# Tuning a nanobody against a bacterial pyrophosphohydrolase

The target was guanosine-3',5'-bis(diphosphate) 3'-pyrophosphohydrolase from Undibacterium, possibly a single domain of it, and the binder was a 116-residue nanobody.

Target sequence: MSTLEKALATASQAHAGRIGEDGEAEVLHPIRVMLRLSDDEERQTALLHDTIEDGGMTAIELRAAGFSERIIEAVETLTGRPNETYDDYIRRVLLVPLAARVKRADVEEHASVVAQMPVNAEQQERMGNYERARIALSQA

Starting nanobody: QVQLVESGGGLVRTGGSLRLSCAASGSTFSISRVKWYRQAPGLQREWIATIYRSGKTDYASSVEGRFTGSRENEETVYLYLNNLEPEDTAVYYCEVLLFHGELSYWGQGTQVTVSS

In silico complex, binder last:
Amino acid sequence: MSTLEKALATASQAHAGRIGEDGEAEVLHPIRVMLRLSDDEERQTALLHDTIEDGGMTAIELRAAGFSERIIEAVETLTGRPNETYDDYIRRVLLVPLAARVKRADVEEHASVVAQMPVNAEQQERMGNYERARIALSQA
Amino acid sequence: QVQLVESGGGLVRTGGSLRLSCAASGSTFSISRVKWYRQAPGLQREWIATIYRSGKTDYASSVEGRFTGSRENEETVYLYLNNLEPEDTAVYYCEVLLFHGELSYWGQGTQVTVSS
């Protein structure tokens, strides 16, 4: 039912008008994550993966746009929860194979961007998170 | 290093208004969400509002219609507290989530006291 083009349009609307941490349009992050994957369902999920987290979309809105329950579950899984450390988040993501495969690509994309930034405490913590996540997600 | 500053609390009469601010400073800013909580003496911390990176805002039913969150810029978020009642007396905290929720920081809180 849902198409890659629908996911791209949804992501474009959800991220419209904002600039990401690398100085480029915010929507380019989910696009670059999508480009690291080849499976259509994974690509749609990658495009959507921050629409709840950053955009405030709901599962109801995603369903109304025609996305499958499997994609919606993965996007919800990829969204952070209260009182959850990064490591606990990754352990939860690993329980949903579609989410885990997308998160693996997401971690690689984030790591490549952070590696180009000036070193500070926040970026060091992030790289530590990505190294642990990369190891945990390697079996996905 | 990220520095988080909450301000705007104080003493106000019933029916009054306050503007709380939550400002993050540091070398990199990519706020995904700002969440506001409050904690009255002897009670558990209560979520009251979320301001998303998009500008969308969600509210707890206890404050909807009276409180308004807005995003000033990449570094600062406001919470406008209107038509305050004595039961709104609490320490108000912001939690700033950065980098798509990967890192979070908490302020020390700002006291709001509403007199009858």

The site was rich in charge. On one side, target E26, E53 and D54 formed an acidic patch near target R18. On the other, helices presented target Y86, E122, E125, R126 and Y130. Of the nanobody's three binding loops, CDR1 and CDR2 met the acidic side, while CDR3 spanned both.

Numbering is sequential along each chain, and residues belong to the binder unless labelled as the target's. Each candidate was compared with its parent sequence, the best design so far. All structures and outcomes were computed, not measured.

## 1. S27Y, T28H, Y52D

In CDR1, S27 grazed target N120 and E122, and T28 had no steady contact. In CDR2, Y52 rested on target G56. The candidate was predicted to bind more loosely and was dropped. It had no reliable pose, but an aspartate near the acidic patch may have been repelled.

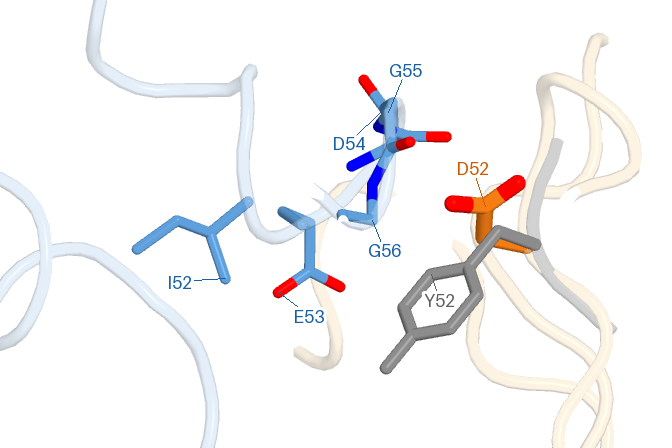
Y52D is overlaid on the parent's pose near target I52 through G56, with the old side chain gray, the new one orange and target residues blue. Throughout, dashed lines are the polar contacts of just the one model drawn; the text counts only contacts that most of the models share.

## 2. F99P, G101D, E102G

In CDR3, F99 lay against target R126, and the G101 backbone hydrogen-bonded to target E53. E102 touched target Y86 and Y130 and formed a salt bridge with target R126. The modelled grip was probably loosened, so the parent sequence stayed. The pose was uncertain, though adding proline and relocating glycine could have reshaped the loop.

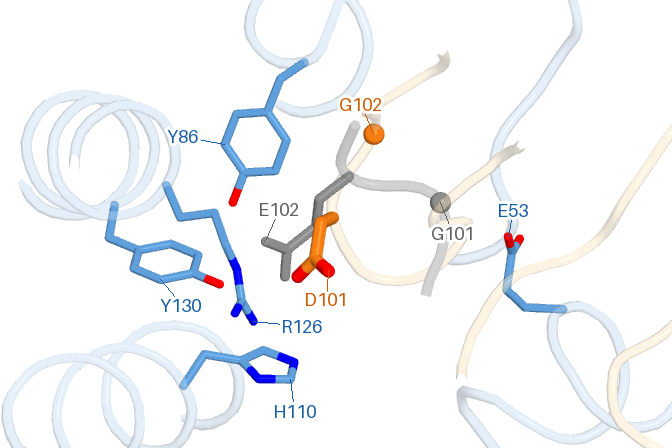
G101D and E102G are overlaid on the parent's pose near target E53, Y86, R126 and Y130.

## 3. S54W, L97V, E102V

S54 in CDR2 hydrogen-bonded to the backbone of target D54 and G55. In CDR3, L97 grazed target E53, and E102 paired with target R126. Predicted engagement was about unchanged, and the mutations were not kept.

In a shifted pose, W54 covered target I52, E53, D54 and G56, while V97 made no steady contact. V102 still packed against target Y86 and Y130. New packing may have offset lost polar bonds.

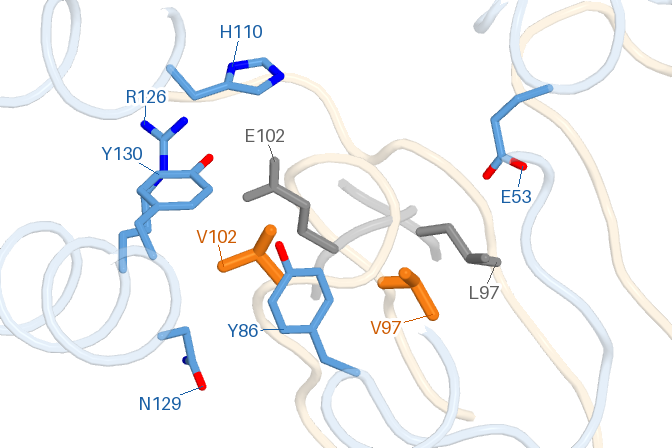
E102V and L97V appear with target E53, Y86, R126 and Y130.

## 4. T28I, L97D, E102D

T28 had no steady partner, L97 lay at the edge of target E53, and E102 hydrogen-bonded to target Y130. Computed affinity came out behind the parent sequence, which was retained. No dependable pose emerged. Repulsion between D97 and target E53 is one possible cause.

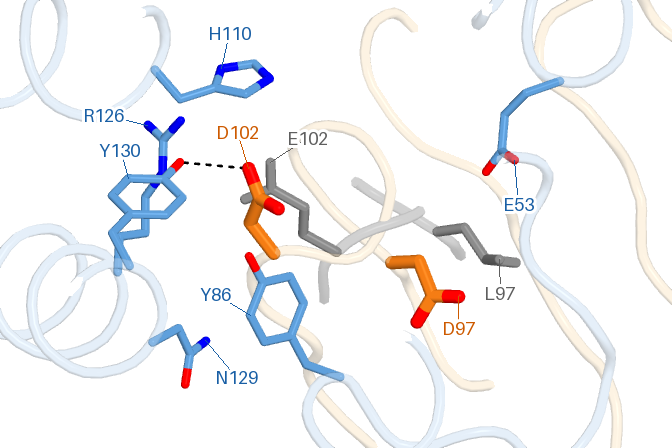
E102D and L97D appear with target E53, Y86, R126 and Y130.

## 5. T28I, K56R, L103G

T28 was free of steady contacts, and K56 in CDR2 hydrogen-bonded to the backbone of target G56. L103 in CDR3 lay across target E122, E125 and R126. Modelling suggested a large loss of affinity, and the candidate was discarded. Its placement was unresolved, but glycine would remove leucine's packing against the helix and could slacken the loop.

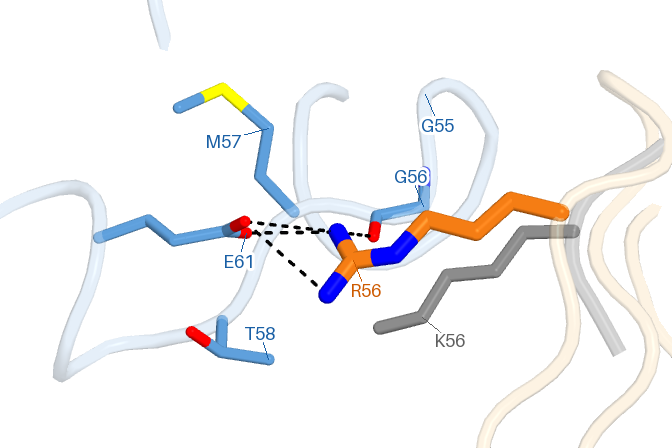
K56R is shown near target G55, G56, M57, T58 and E61.

## 6. S32F, R53E, F99P

S32 in CDR1 hydrogen-bonded to target E53, R53 in CDR2 formed a salt bridge with target E26, and F99 touched target R126. The prediction flagged this candidate as far looser, leaving the parent sequence in place. There was no trustworthy pose, though reversing the charge at position 53 plausibly turned attraction into repulsion.

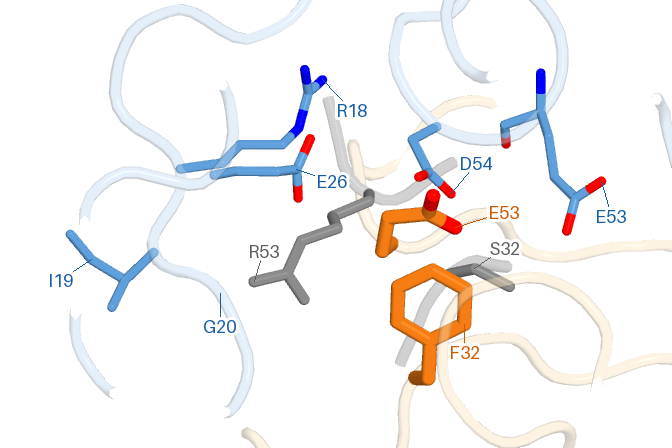
R53E and S32F are shown near target R18, E26, E53 and D54.

## 7. S32T

This mutation added a methyl group to S32, the hydrogen-bond partner of target E53. The modelled grip was tightened, and the candidate became the parent sequence.

T32 merely grazed target D54, but the pose shifted. Framework W47 reached target P82 and N83, and F99 reached target E21, while some CDR2 contacts lapsed. The benefit probably came from resettling the whole binder, which even a small side-chain change can do.

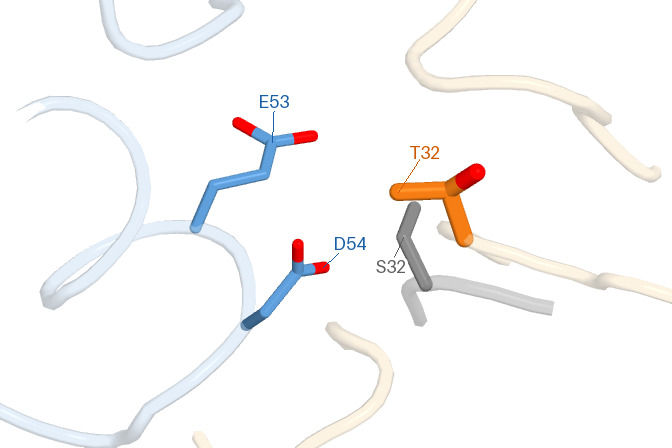
S32T sits beside target E53 and D54.

## 8. Y52R, L98I, F99K

Y52 now hydrogen-bonded to the backbone of target G80. In CDR3, L98 had no steady contact, and F99 touched target E21 and R126. The outcome for predicted engagement was an improvement, and all three mutations were carried forward.

R52 kept the backbone bond and added a salt bridge to target E53. I98 grazed target R126, and K99 packed against target H110. Elsewhere, T28 and F29 gained contacts with target E122, while E102 lost its salt bridge. Extra positive charge likely suited the acidic surface, though no mutation was tested alone.

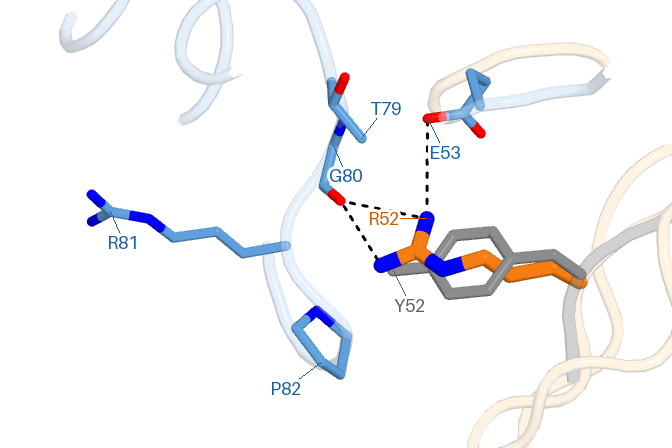
Y52R appears with target E53 and T79 through P82.

## 9. S27R, T50E, K99M

S27 hydrogen-bonded to target E122, T50 in CDR2 bonded to the backbone of target P82, and K99 touched target H110. Computed affinity came out far behind, so nothing was kept.

R27 had no steady contact, E50 only brushed target R81 and P82, and M99 still met target H110. R33, K35 and D58 also lost contacts along target R81 to N83, suggesting that the fit against this loop had suffered.

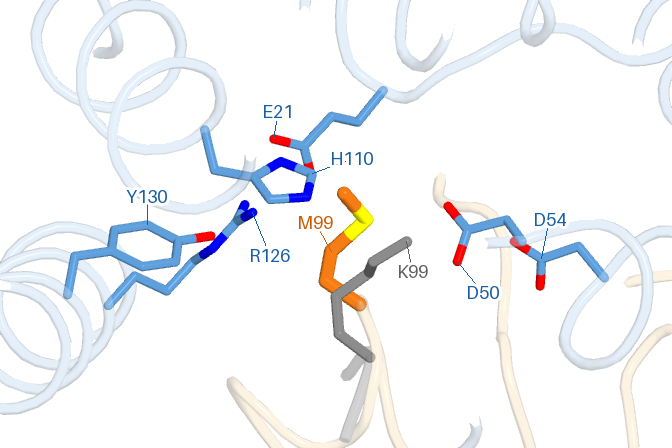
K99M appears among target E21, D50, D54 and H110.

## 10. E102D

E102 packed against target Y86 and Y130 and hydrogen-bonded to target N129 and Y130. Modelling suggested that shortening it by one carbon cost a great deal of affinity, and glutamate stayed.

D102 preserved those contacts and even formed a salt bridge with target R126. Elsewhere, K35 lost its bond to target N83, and H100 left target Y86 while gaining target E53. These changes do not readily explain so large a loss.

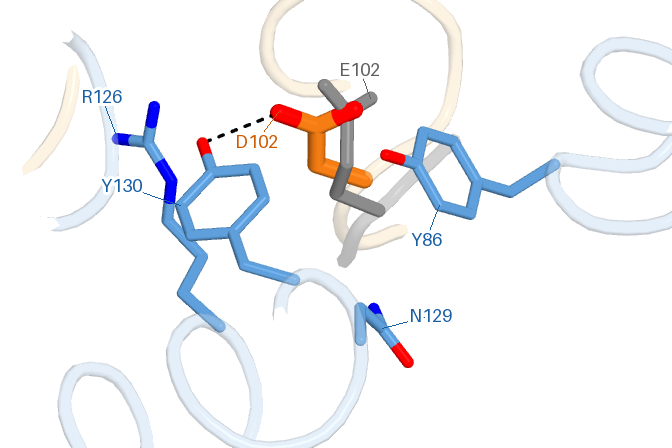
E102D is drawn with target Y86, R126, N129 and Y130.

## 11. S27A, F29L, L103M

S27 bonded to target E122, and F29 in CDR1 nestled among target V114, M117, E122, Q123 and R126. L103 lay across target E122, E125 and R126. Predicted binding was roughly indistinguishable from that of the parent sequence, which stayed.

A27 and L29 made no steady contacts, while M103 still covered target E125 and R126. The CDR1 contacts may therefore have mattered less than their extent implied.

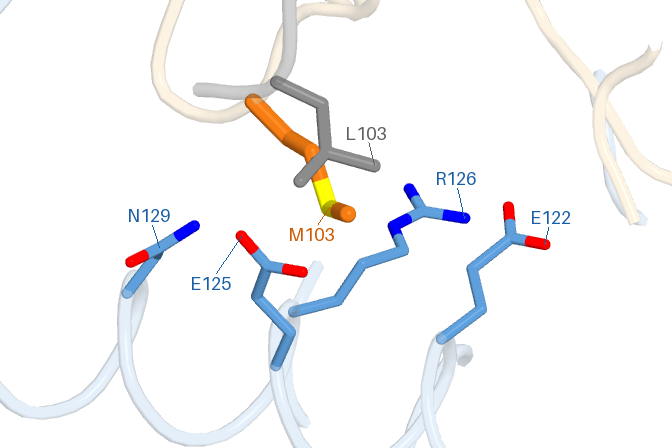
L103M lies beside target E122, E125, R126 and N129.

## 12. F29I, R33I, T50K

F29 packed around target M117 and E122. R33 in CDR1 paired with target E53 and bonded to the backbone of target G80 and R81, while T50 held target P82. The modelled grip was greatly loosened, and the candidate was dropped.

I29 lost steady contact and I33 only grazed target E53. K50 took up bonds to target E53 and G80, but neither it nor D58 packed against target P82. Disturbing that loop may again have been costly.

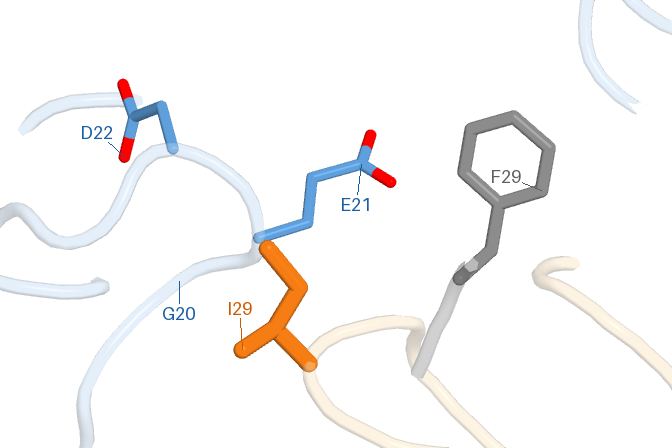
F29I appears near target G20, E21 and D22, with the parent overlaid on the new pose.

## 13. S27P, T28S, T50I

S27 and T28 both hydrogen-bonded to target E122, and T50 to the backbone of target P82. The outcome for predicted engagement was a large loss, so the parent sequence stood.

P27 only brushed target E122, S28 and I50 had no steady partners, and F29 lost packing. Since candidate 11 had tolerated similar CDR1 losses, suspicion falls on T50I, although proline could also have distorted CDR1.

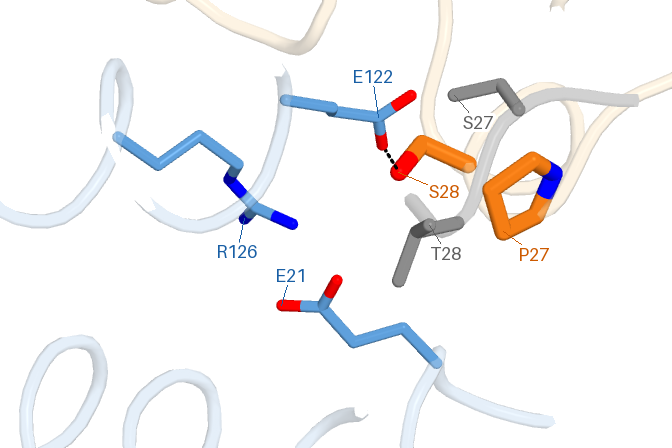
T28S and S27P appear near target E21, E122 and R126, with the parent overlaid on the new pose.

## 14. I98D

I98 in CDR3 made only glancing contact with target R126. The variant's computed affinity came out behind, and isoleucine was retained.

D98 grazed target R126 and Y130 without forming a salt bridge. K99 and E102 gained contacts, but F29 lost target R126 and K35 lost its bond to target N83. The hydrophobic side chain may have helped by supporting the loop's shape.

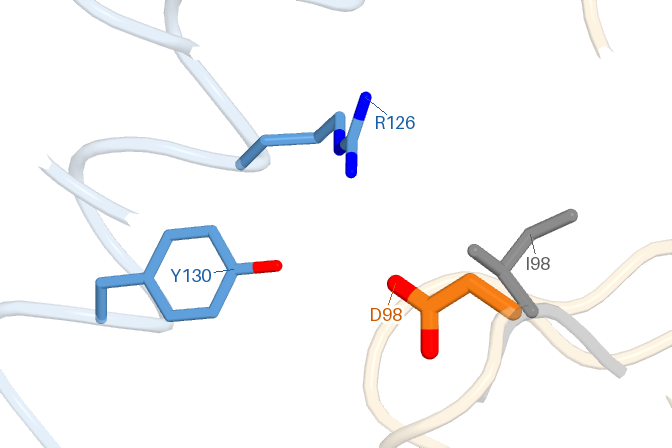
I98D is drawn with target R126 and Y130.

## 15. R52E, S54G, H100R

R52 paired with target E53, and S54 grazed target D54 and G56. H100 in CDR3 packed against target Y86 and Y89 and hydrogen-bonded to target L78 and Y89. Modelling suggested a steep fall in affinity, and the candidate was rejected. It could not be placed reliably. Glutamate may have repelled target E53, and arginine may have fitted poorly in histidine's niche.

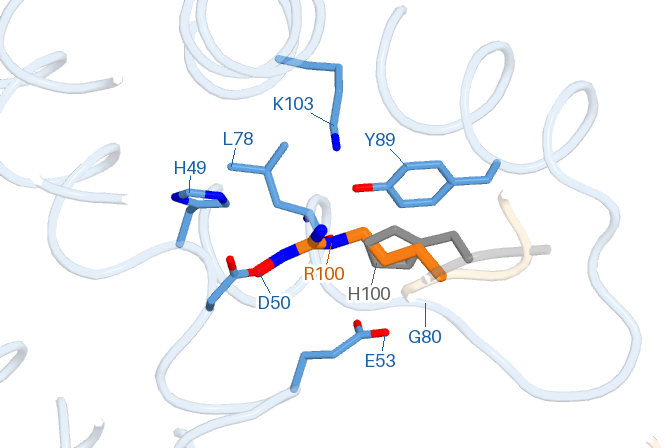
H100R appears among target D50, E53, L78, Y89 and K103.

## 16. T28L, R53E, D58T

T28 bonded to target E122, R53 paired with target E26 despite lying near target R18, and D58 in CDR2 touched target P82. The prediction flagged far looser binding, so the parent sequence stayed. No clear pose was found. The result echoed candidate 6, hinting that an acid is unwelcome at position 53, though R53E was never isolated.

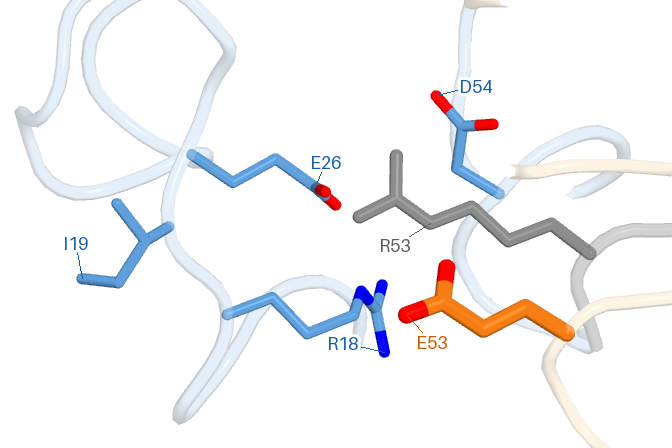
R53E is shown with target R18, I19, E26 and D54.

## 17. R33S, S54A, E102D

R33 engaged target E53, G80 and R81, S54 brushed target D54 and G56, and E102 lay against target Y86 and Y130. The modelled grip was tightened, and all three mutations were kept.

S33 and A54 made only light contacts, while D102 repeated its interactions from candidate 10, including the salt bridge to target R126. K35 now packed against target P82, framework Y37 bonded to the backbone of target N83, and R52 packed against target E53. T50 lost its bond to target P82. Because E102D alone had fared badly, its effect apparently depended on its companions, perhaps because a smaller residue 33 let the binder settle differently.

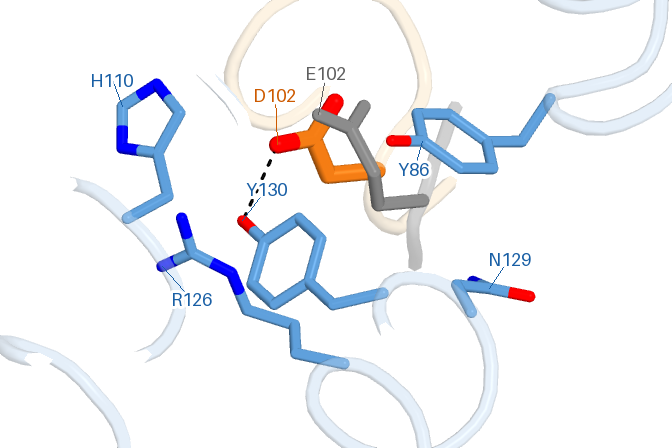
E102D is shown with target Y86, H110, R126, N129 and Y130.

## What this target wants from a binder

Candidate 17 was the best overall and was predicted to bind far better than the start. It carried S32T, R33S, Y52R, S54A, L98I, F99K and E102D.

Final nanobody: QVQLVESGGGLVRTGGSLRLSCAASGSTFSITSVKWYRQAPGLQREWIATIRRAGKTDYASSVEGRFTGSRENEETVYLYLNNLEPEDTAVYYCEVLIKHGDLSYWGQGTQVTVSS

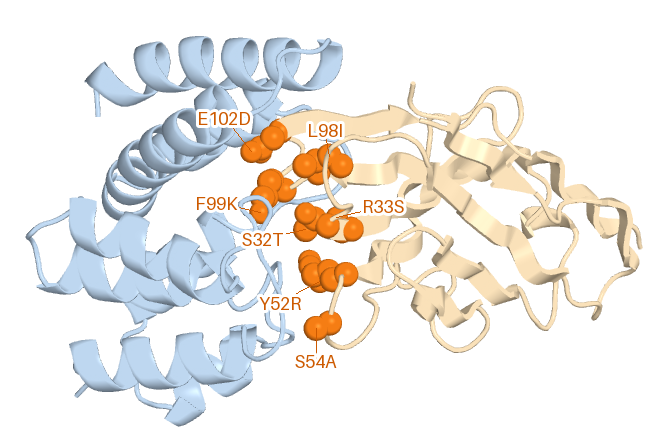
The final complex shows the target in pale blue, the binder in pale orange and side chains changed from the start as orange spheres.

The predictions favor basic side chains facing the acidic surface: R52 at target E53, R53 at target E26, and K99 near target E21 and H110. In CDR3 they also favor H100 beside target D50 and Y89, a hydrophobic residue at 98, and leucine or methionine at 103 against target E125 and R126. Position 102 packs against target Y86 and Y130, but aspartate there was favored only alongside R33S and S54A.

Threonine is favored at 32, apparently for its effect on the pose, while K35, Y37 and W47 hold target P82 and N83. Residues 27 to 29 meet target E122 but seem more negotiable.

The predictions argue against acids at 52, 53, 97 and 98, proline at 99, glycine at 103, and replacing T50. Of these warnings, only I98D rests on a single mutation, so the others remain inferences from combined changes.